# Substitutions in a minibinder against bacterial DNA-binding protein HU-beta

Target, HU-beta: MNKSELITAIAERSELTKADAGRALDALMEIVKDRLKHNEDVALVGFGTFTARKRAARTGRNPRTNEEIKINASNVPAFKAGKALKDHLN

Starting binder, 66 residues: SDEDLTKLSIKELFKVLDEASKEMNKIADKDDNGEDISDDDEKRAIAILEEIIEVIVLLIIKIADQ

Predicted structure:
């Protein structure tokens, strides 16, 4: 996970500065997270599809402290592998 | 310390993608199994999502360079 070297590679292929490539990667991260937050799939043709699993709102209890807590609804990411991933693993 | 993914082969990167995907899906599947998804689980799932995105971008670059 050397993000700096990934950013450099993006900049070299796109004719962007490293600063602009870094902003583009950050924007991609935020777009995917935002789509999943709104329960919208993100399909990357050839690699797979990001989906969201809804985590229902509930009242929970911390098992260590036994304190009651409110747990808001949220979305948890999941990923469905596409053909390219399956082909390279088999 | 984390390994530099940019040095991995295409085959190794697909393996990283598969393993990361399985780990993230295990967290998501807790809800289907009647298990609680903790705040730490959610944070970990989001961190894995970011890693998967980085691996896919890197795979696109490496495949295009072939």
């Amino acid at each position: 996970m050397n993000k700096s070297e990934l950013i450099t590679a993006i900049a070299e292929r796109s004719e962007l500065t490293k600063a602009d490539a870094g902003r583009a990667l950050d924007a991609l991260m935020e777009i995917v997270k935002d789509r999943l937050k709104h329960n919208e799939d993100v399909a990357l043709v050839g690699f797979g599809t990001f989906t969201a699993r809804k985590r229902a709102a509930r009242t929970g209890r911390n098992p260590r402290t036994n304190e009651e807590i409110k747990i808001n609804a949220s979305n948890v990411p999941a990923f469905k592998a596409g053909k390219a991933l399956k082909d390279h693993l088999n | 310390s984390d390994e530099d993914l940019t040095k991995l082969s295409i085959k190794e990167l697909f393996k990283v993608l598969d393993e990361a995907s399985k780990e993230m899906n295990k967290i998501a599947d807790k809800d289907d199994n009647g298990e609680d998804i903790s705040d730490d689980d959610e944070k970990r799932a989001i961190a894995i999502l970011e890693e998967i995105i980085e691996v896919i971008v890197l795979l696109i670059i490496k495949i295009a360079d072939q």

The site spanned the target's helices and strands. It included a nonpolar surface around Met29, Val32, Phe47, Phe50, Pro77 and Phe79, along with basic residues such as Arg13, Lys33 and Arg53. The binder met it with two helices and nearby loops.

All structures and binding outcomes here came from computation, and none was measured. Each trial made one substitution in the incumbent, the best design up to that point.

## Trial 1: Glu51Gln

Glu51, in the binder's second helix, only grazed target Met1. According to the prediction, Glu51Gln made the binder no better or worse at holding the target. Gln51 had no steady contact, although binder Ala28 gained packing against target Arg53. The charge at position 51 seemed to matter little, and the starting design remained the incumbent.

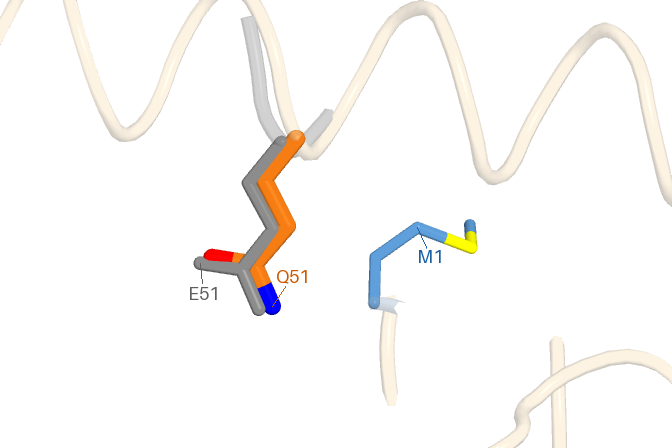
Glu51Gln beside target Met1, with the old side chain in gray, the new one in orange and the target in blue. Throughout, dashed lines are the polar contacts of just the one model drawn; some don't hold up in repeat predictions, and the text doesn't count them.

## Trial 2: Ile53Tyr

Ile53, in the second helix, nestled among target Leu28, Met29, Val32 and Phe50. The computed verdict on Ile53Tyr was strongly detrimental. The variant could not be placed reliably on the target. This nonpolar pocket probably lacked room for a larger ring with a polar hydroxyl, and isoleucine stayed.

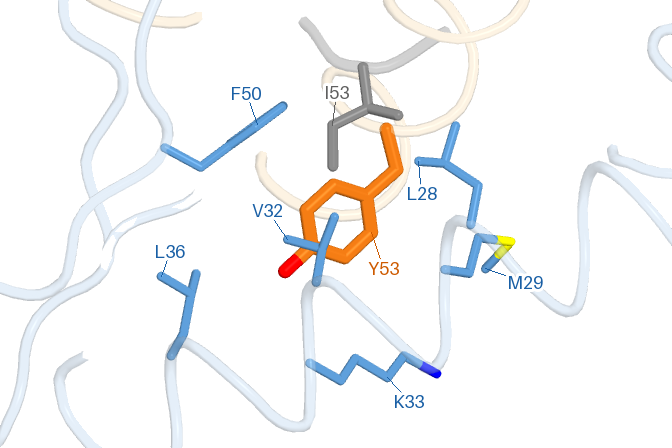
Ile53Tyr among target Leu28, Met29, Val32 and Phe50.

## Trial 3: Ile46His

Ile46, earlier in the same helix, made only glancing contact with target Lys33 and Pro77. Ile46His was predicted to be affinity-enhancing and was carried forward. His46 rested against target Pro77, while binder Glu50 added packing to its salt bridge with target Lys33. A flat imidazole may have matched the proline ring better than a branched side chain did.

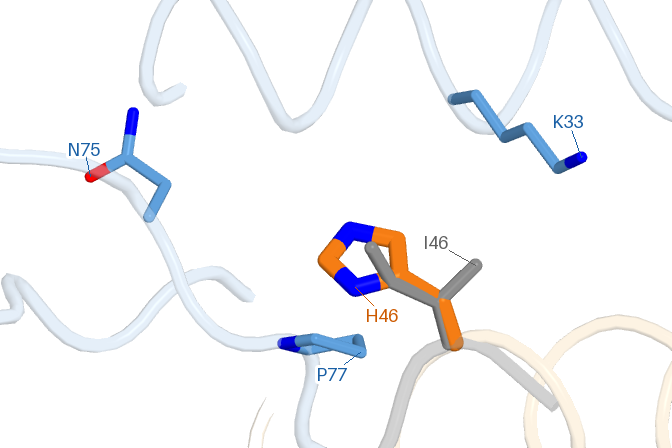
Ile46His with target Lys33, Asn75 and Pro77.

## Trial 4: Leu58Tyr

Leu58, in the second helix, lay against target Leu6. The model indicated essentially unaltered binding for Leu58Tyr. Tyr58 touched the same leucine, and binder Asp32 lost its salt bridge to target Arg53. The ring apparently fitted without finding a new partner, and it was not adopted.

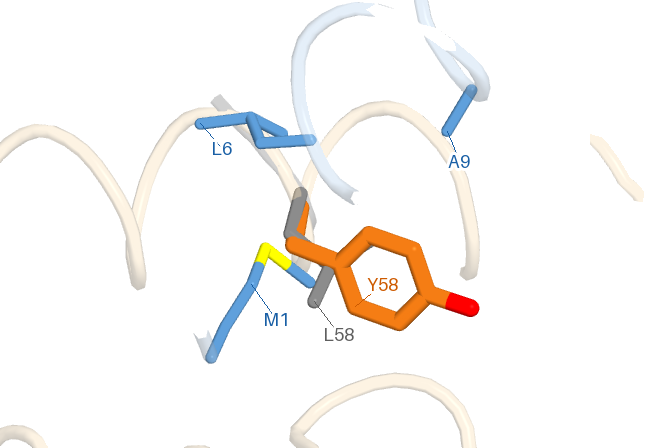
Leu58Tyr near target Met1, Leu6 and Ala9.

## Trial 5: Leu49Trp

Leu49, in the second helix, sat between target Val32, Leu36, Phe50 and Pro77. When Leu49Trp was tried, modelled binding dropped sharply. No dependable binding arrangement emerged, so the new contacts were unknown. The indole was probably too bulky for a pocket that accommodated leucine, and the incumbent stood.

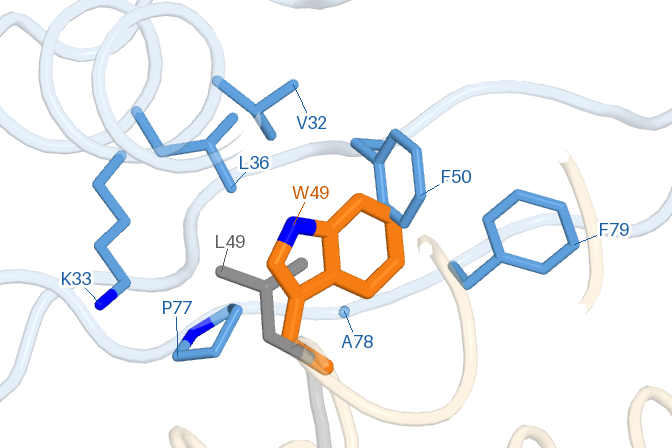
Leu49Trp overlaid on the incumbent's pose, with target Val32, Leu36, Phe50 and Pro77.

## Trial 6: Leu59Ser

Leu59, late in the second helix, touched target Phe47. With Leu59Ser, the complex was expected to remain about as stable as before. Ser59 still reached that ring. Binder Ile56 and Ile60 also covered it, which may have made leucine's extra bulk dispensable. The substitution was not kept.

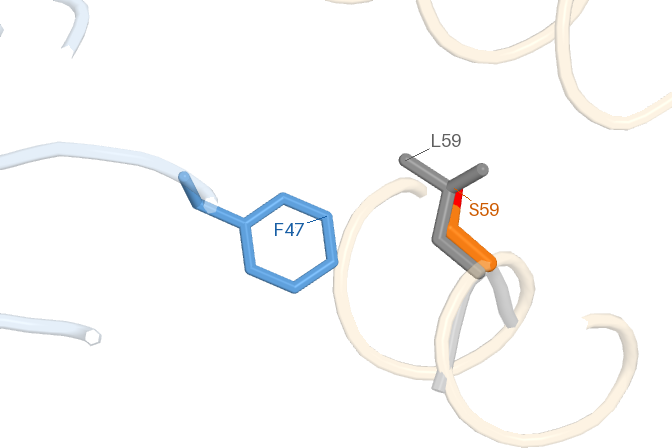
Leu59Ser beside target Phe47.

## Trial 7: Leu49Ser

This trial put a small polar residue in place of binder Leu49, amid target Val32, Leu36, Phe50 and Pro77. According to the prediction, Leu49Ser made the binder far worse at holding the target. Its placement was uncertain, but serine presumably left the nonpolar pocket underfilled. Together with the tryptophan result, this suggested a need for a medium-sized hydrophobic side chain, and Leu49 stayed.

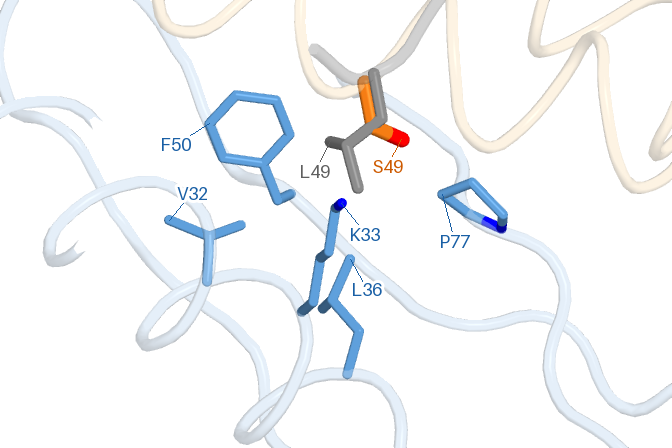
Leu49Ser overlaid on the incumbent's pose, with target Val32, Leu36, Phe50 and Pro77.

## Trial 8: Ile56Val

Ile56, in the second helix, contacted target Leu44, Phe47, Phe50 and Phe79. The computed verdict on Ile56Val was detrimental. Val56 kept the first two partners but lost Phe50 and Phe79, and a new contact between binder Ile63 and target Phe47 did not compensate. Isoleucine was retained, its extra carbon probably supplying the reach to span this aromatic cluster.

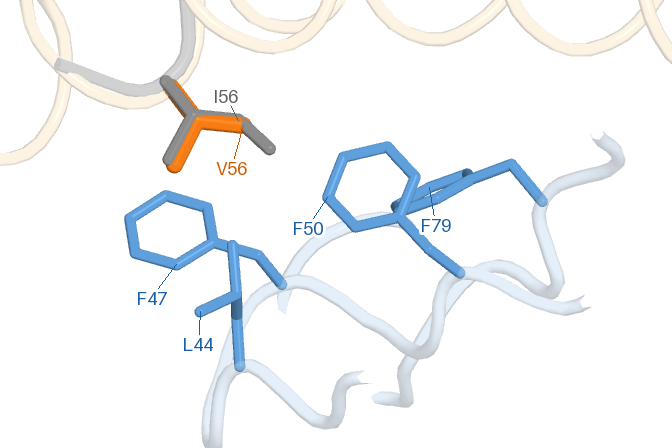
Ile56Val among target Leu44, Phe47, Phe50 and Phe79.

## Trial 9: Ala28Leu

Ala28, in the first helix, lightly brushed target Arg53, Val76, Pro77 and Ala78. Ala28Leu was predicted to be affinity-neutral and was not kept. The leucine packed against target Arg53, Val76 and Ala78, and its backbone hydrogen-bonded to Arg53.

Elsewhere, binder Ser21 replaced Asn25 in bonding to the backbone of target Phe79, and binder Asp31 replaced Asp29 in a salt bridge to target Arg53. The gains and losses may have cancelled.

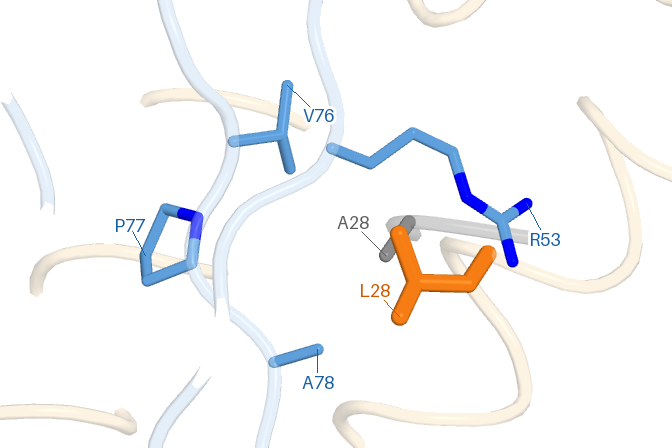
Ala28Leu with target Arg53, Val76, Pro77 and Ala78.

## Trial 10: Ile60Trp

Ile60, toward the end of the second helix, leaned on target Phe47. The model reported much the same binding for Ile60Trp. Trp60 reached target Leu44 as well as Phe47. There appeared to be room for a large ring here, but the added contact brought no clear benefit, and Ile60 remained.

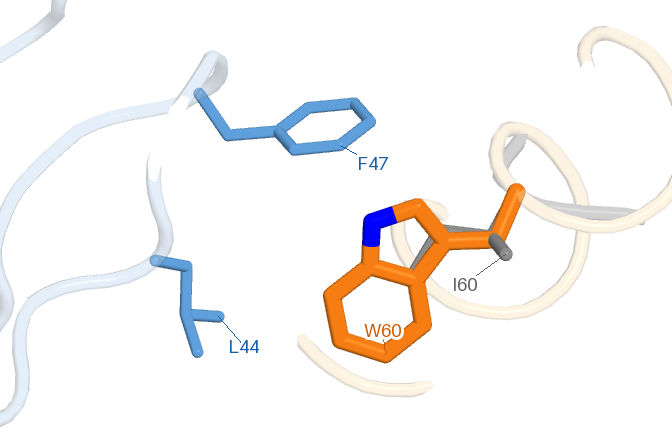
Ile60Trp beside target Leu44 and Phe47.

## Trial 11: Ile52Val

Ile52, in the second helix, packed against target Phe50. When Ile52Val was tried, modelled binding held steady, leaving the incumbent in place. Val52 preserved the contact, which may explain why the same shortening was tolerated here but not at position 56.

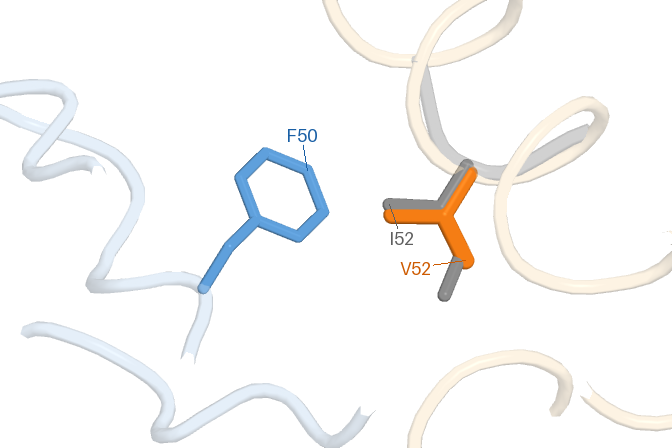
Ile52Val next to target Phe50.

## Trial 12: Phe14Leu

Phe14, in the first helix, met target Phe47, Leu85 and His88. After Phe14Leu, the predicted strength of the complex was about the same. Leu14 lost Phe47 but held the other two, suggesting that nonpolar bulk sufficed without an aromatic ring. The incumbent kept Phe14.

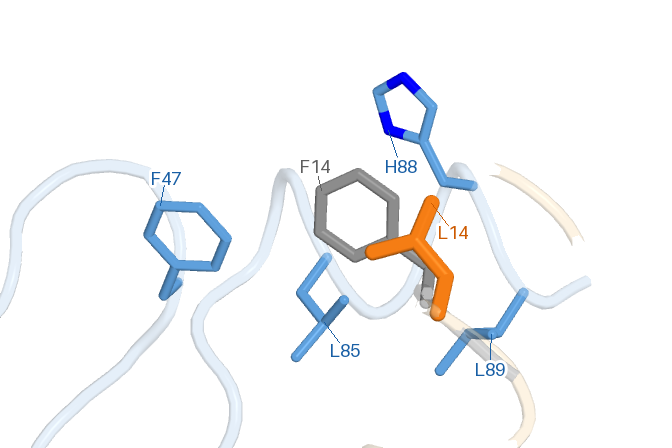
Phe14Leu with target Phe47, Leu85, His88 and Leu89.

## Trial 13: Glu42Trp

Glu42, early in the second helix, formed a salt bridge with target Arg55 and a hydrogen bond with target Ser74. According to the prediction, Glu42Trp left the binder's hold about as it was. Trp42 instead packed against Arg55 and hydrogen-bonded to the backbone of target Asn75. One set of interactions apparently replaced another of similar value, and Glu42 stayed.

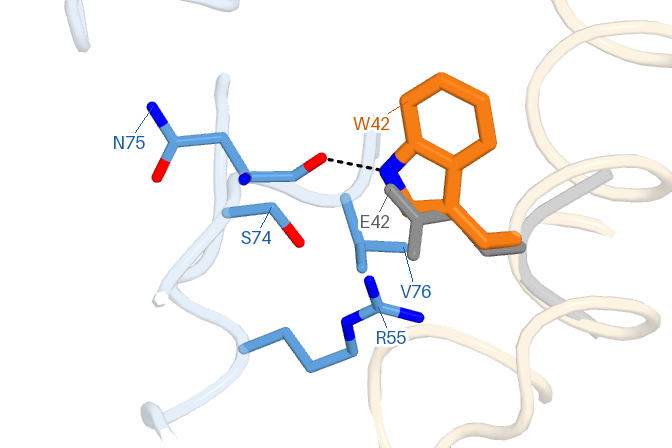
Glu42Trp with target Arg55, Ser74, Asn75 and Val76.

## Trial 14: Glu50Leu

Glu50, in the second helix, lay against target Met29 and Lys33 and formed a salt bridge with the lysine. The computed verdict on Glu50Leu was severely detrimental. Leu50 touched only Met29. Losing both the charge pairing and the packing with Lys33 was the likely cause, and glutamate was retained.

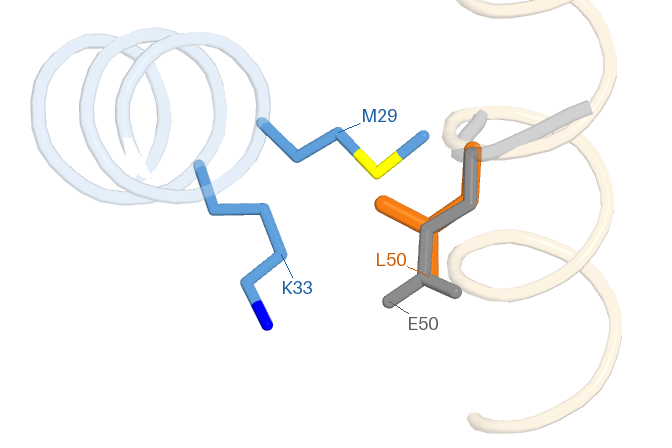
Glu50Leu beside target Met29 and Lys33.

## Trial 15: Lys11Ser

Lys11, in the first helix, only skimmed target His88. Lys11Ser was classed as neutral for predicted affinity. Ser11 made equally faint contact, suggesting that this position contributed little to the interface. The incumbent was unchanged.

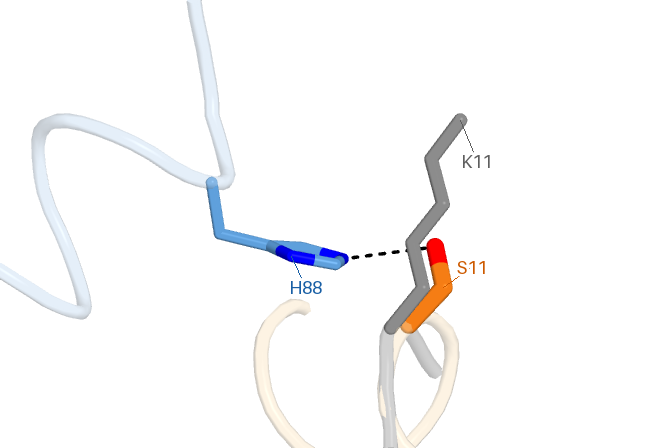
Lys11Ser near target His88.

## Trial 16: Asp31Val

Asp31, near the end of the first helix, had marginal contact with target Lys54. Owing to Asp31Val, the modelled complex strengthened, and the variant became the incumbent. Val31 packed against target Arg53, Arg55 and Val76, probably because it suited both the valine and the hydrocarbon stems of the arginines.

Binder Asp32 also gained packing against target Arg53, and binder His46 gained a hydrogen bond to the backbone of target Asn75. Meanwhile, binder Asp29 lost its salt bridge to Arg53 and binder Ile37 lost contact with Val76, so the benefit may have reflected this wider rearrangement.

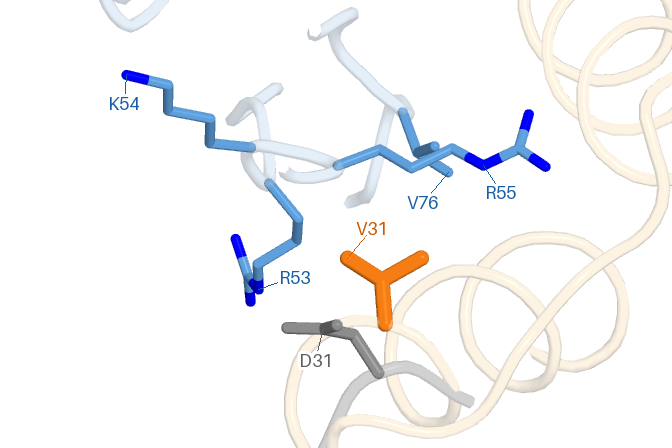
Asp31Val with target Arg53, Lys54, Arg55 and Val76.

## The resulting design: Ile46His + Asp31Val

The best design carried Ile46His + Asp31Val and was predicted to bind far better than the start, with a confidently modelled interface.

Final binder: SDEDLTKLSIKELFKVLDEASKEMNKIADKVDNGEDISDDDEKRAHAILEEIIEVIVLLIIKIADQ

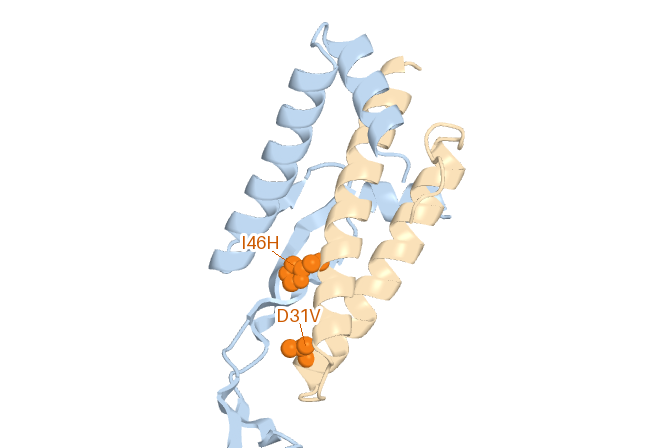
The whole final complex, with the target in pale blue, the binder in pale orange and the Ile46His + Asp31Val side chains as orange spheres.

## What HU-beta wanted from a binder

The predictions favored a closely fitted aliphatic core on the binder's second helix. Leu49, Ile53 and Ile56 all met target Phe50 and the nonpolar residues around it. Beside this core, they favored an acidic side chain at binder position 50, paired with target Lys33.

Both gains came where the binder had scarcely engaged the target: histidine at position 46 against target Pro77, and valine at position 31 against target Arg53, Arg55 and Val76. Binder positions 11, 14, 28, 42, 51, 52, 58, 59 and 60 each tolerated the one substitution tried, and extra contacts alone did not ensure a gain.

The changes to avoid, as modelled, were large aromatics at positions 49 and 53, a small polar residue at 49, a shorter side chain at 56, and a nonpolar replacement for the glutamate at 50.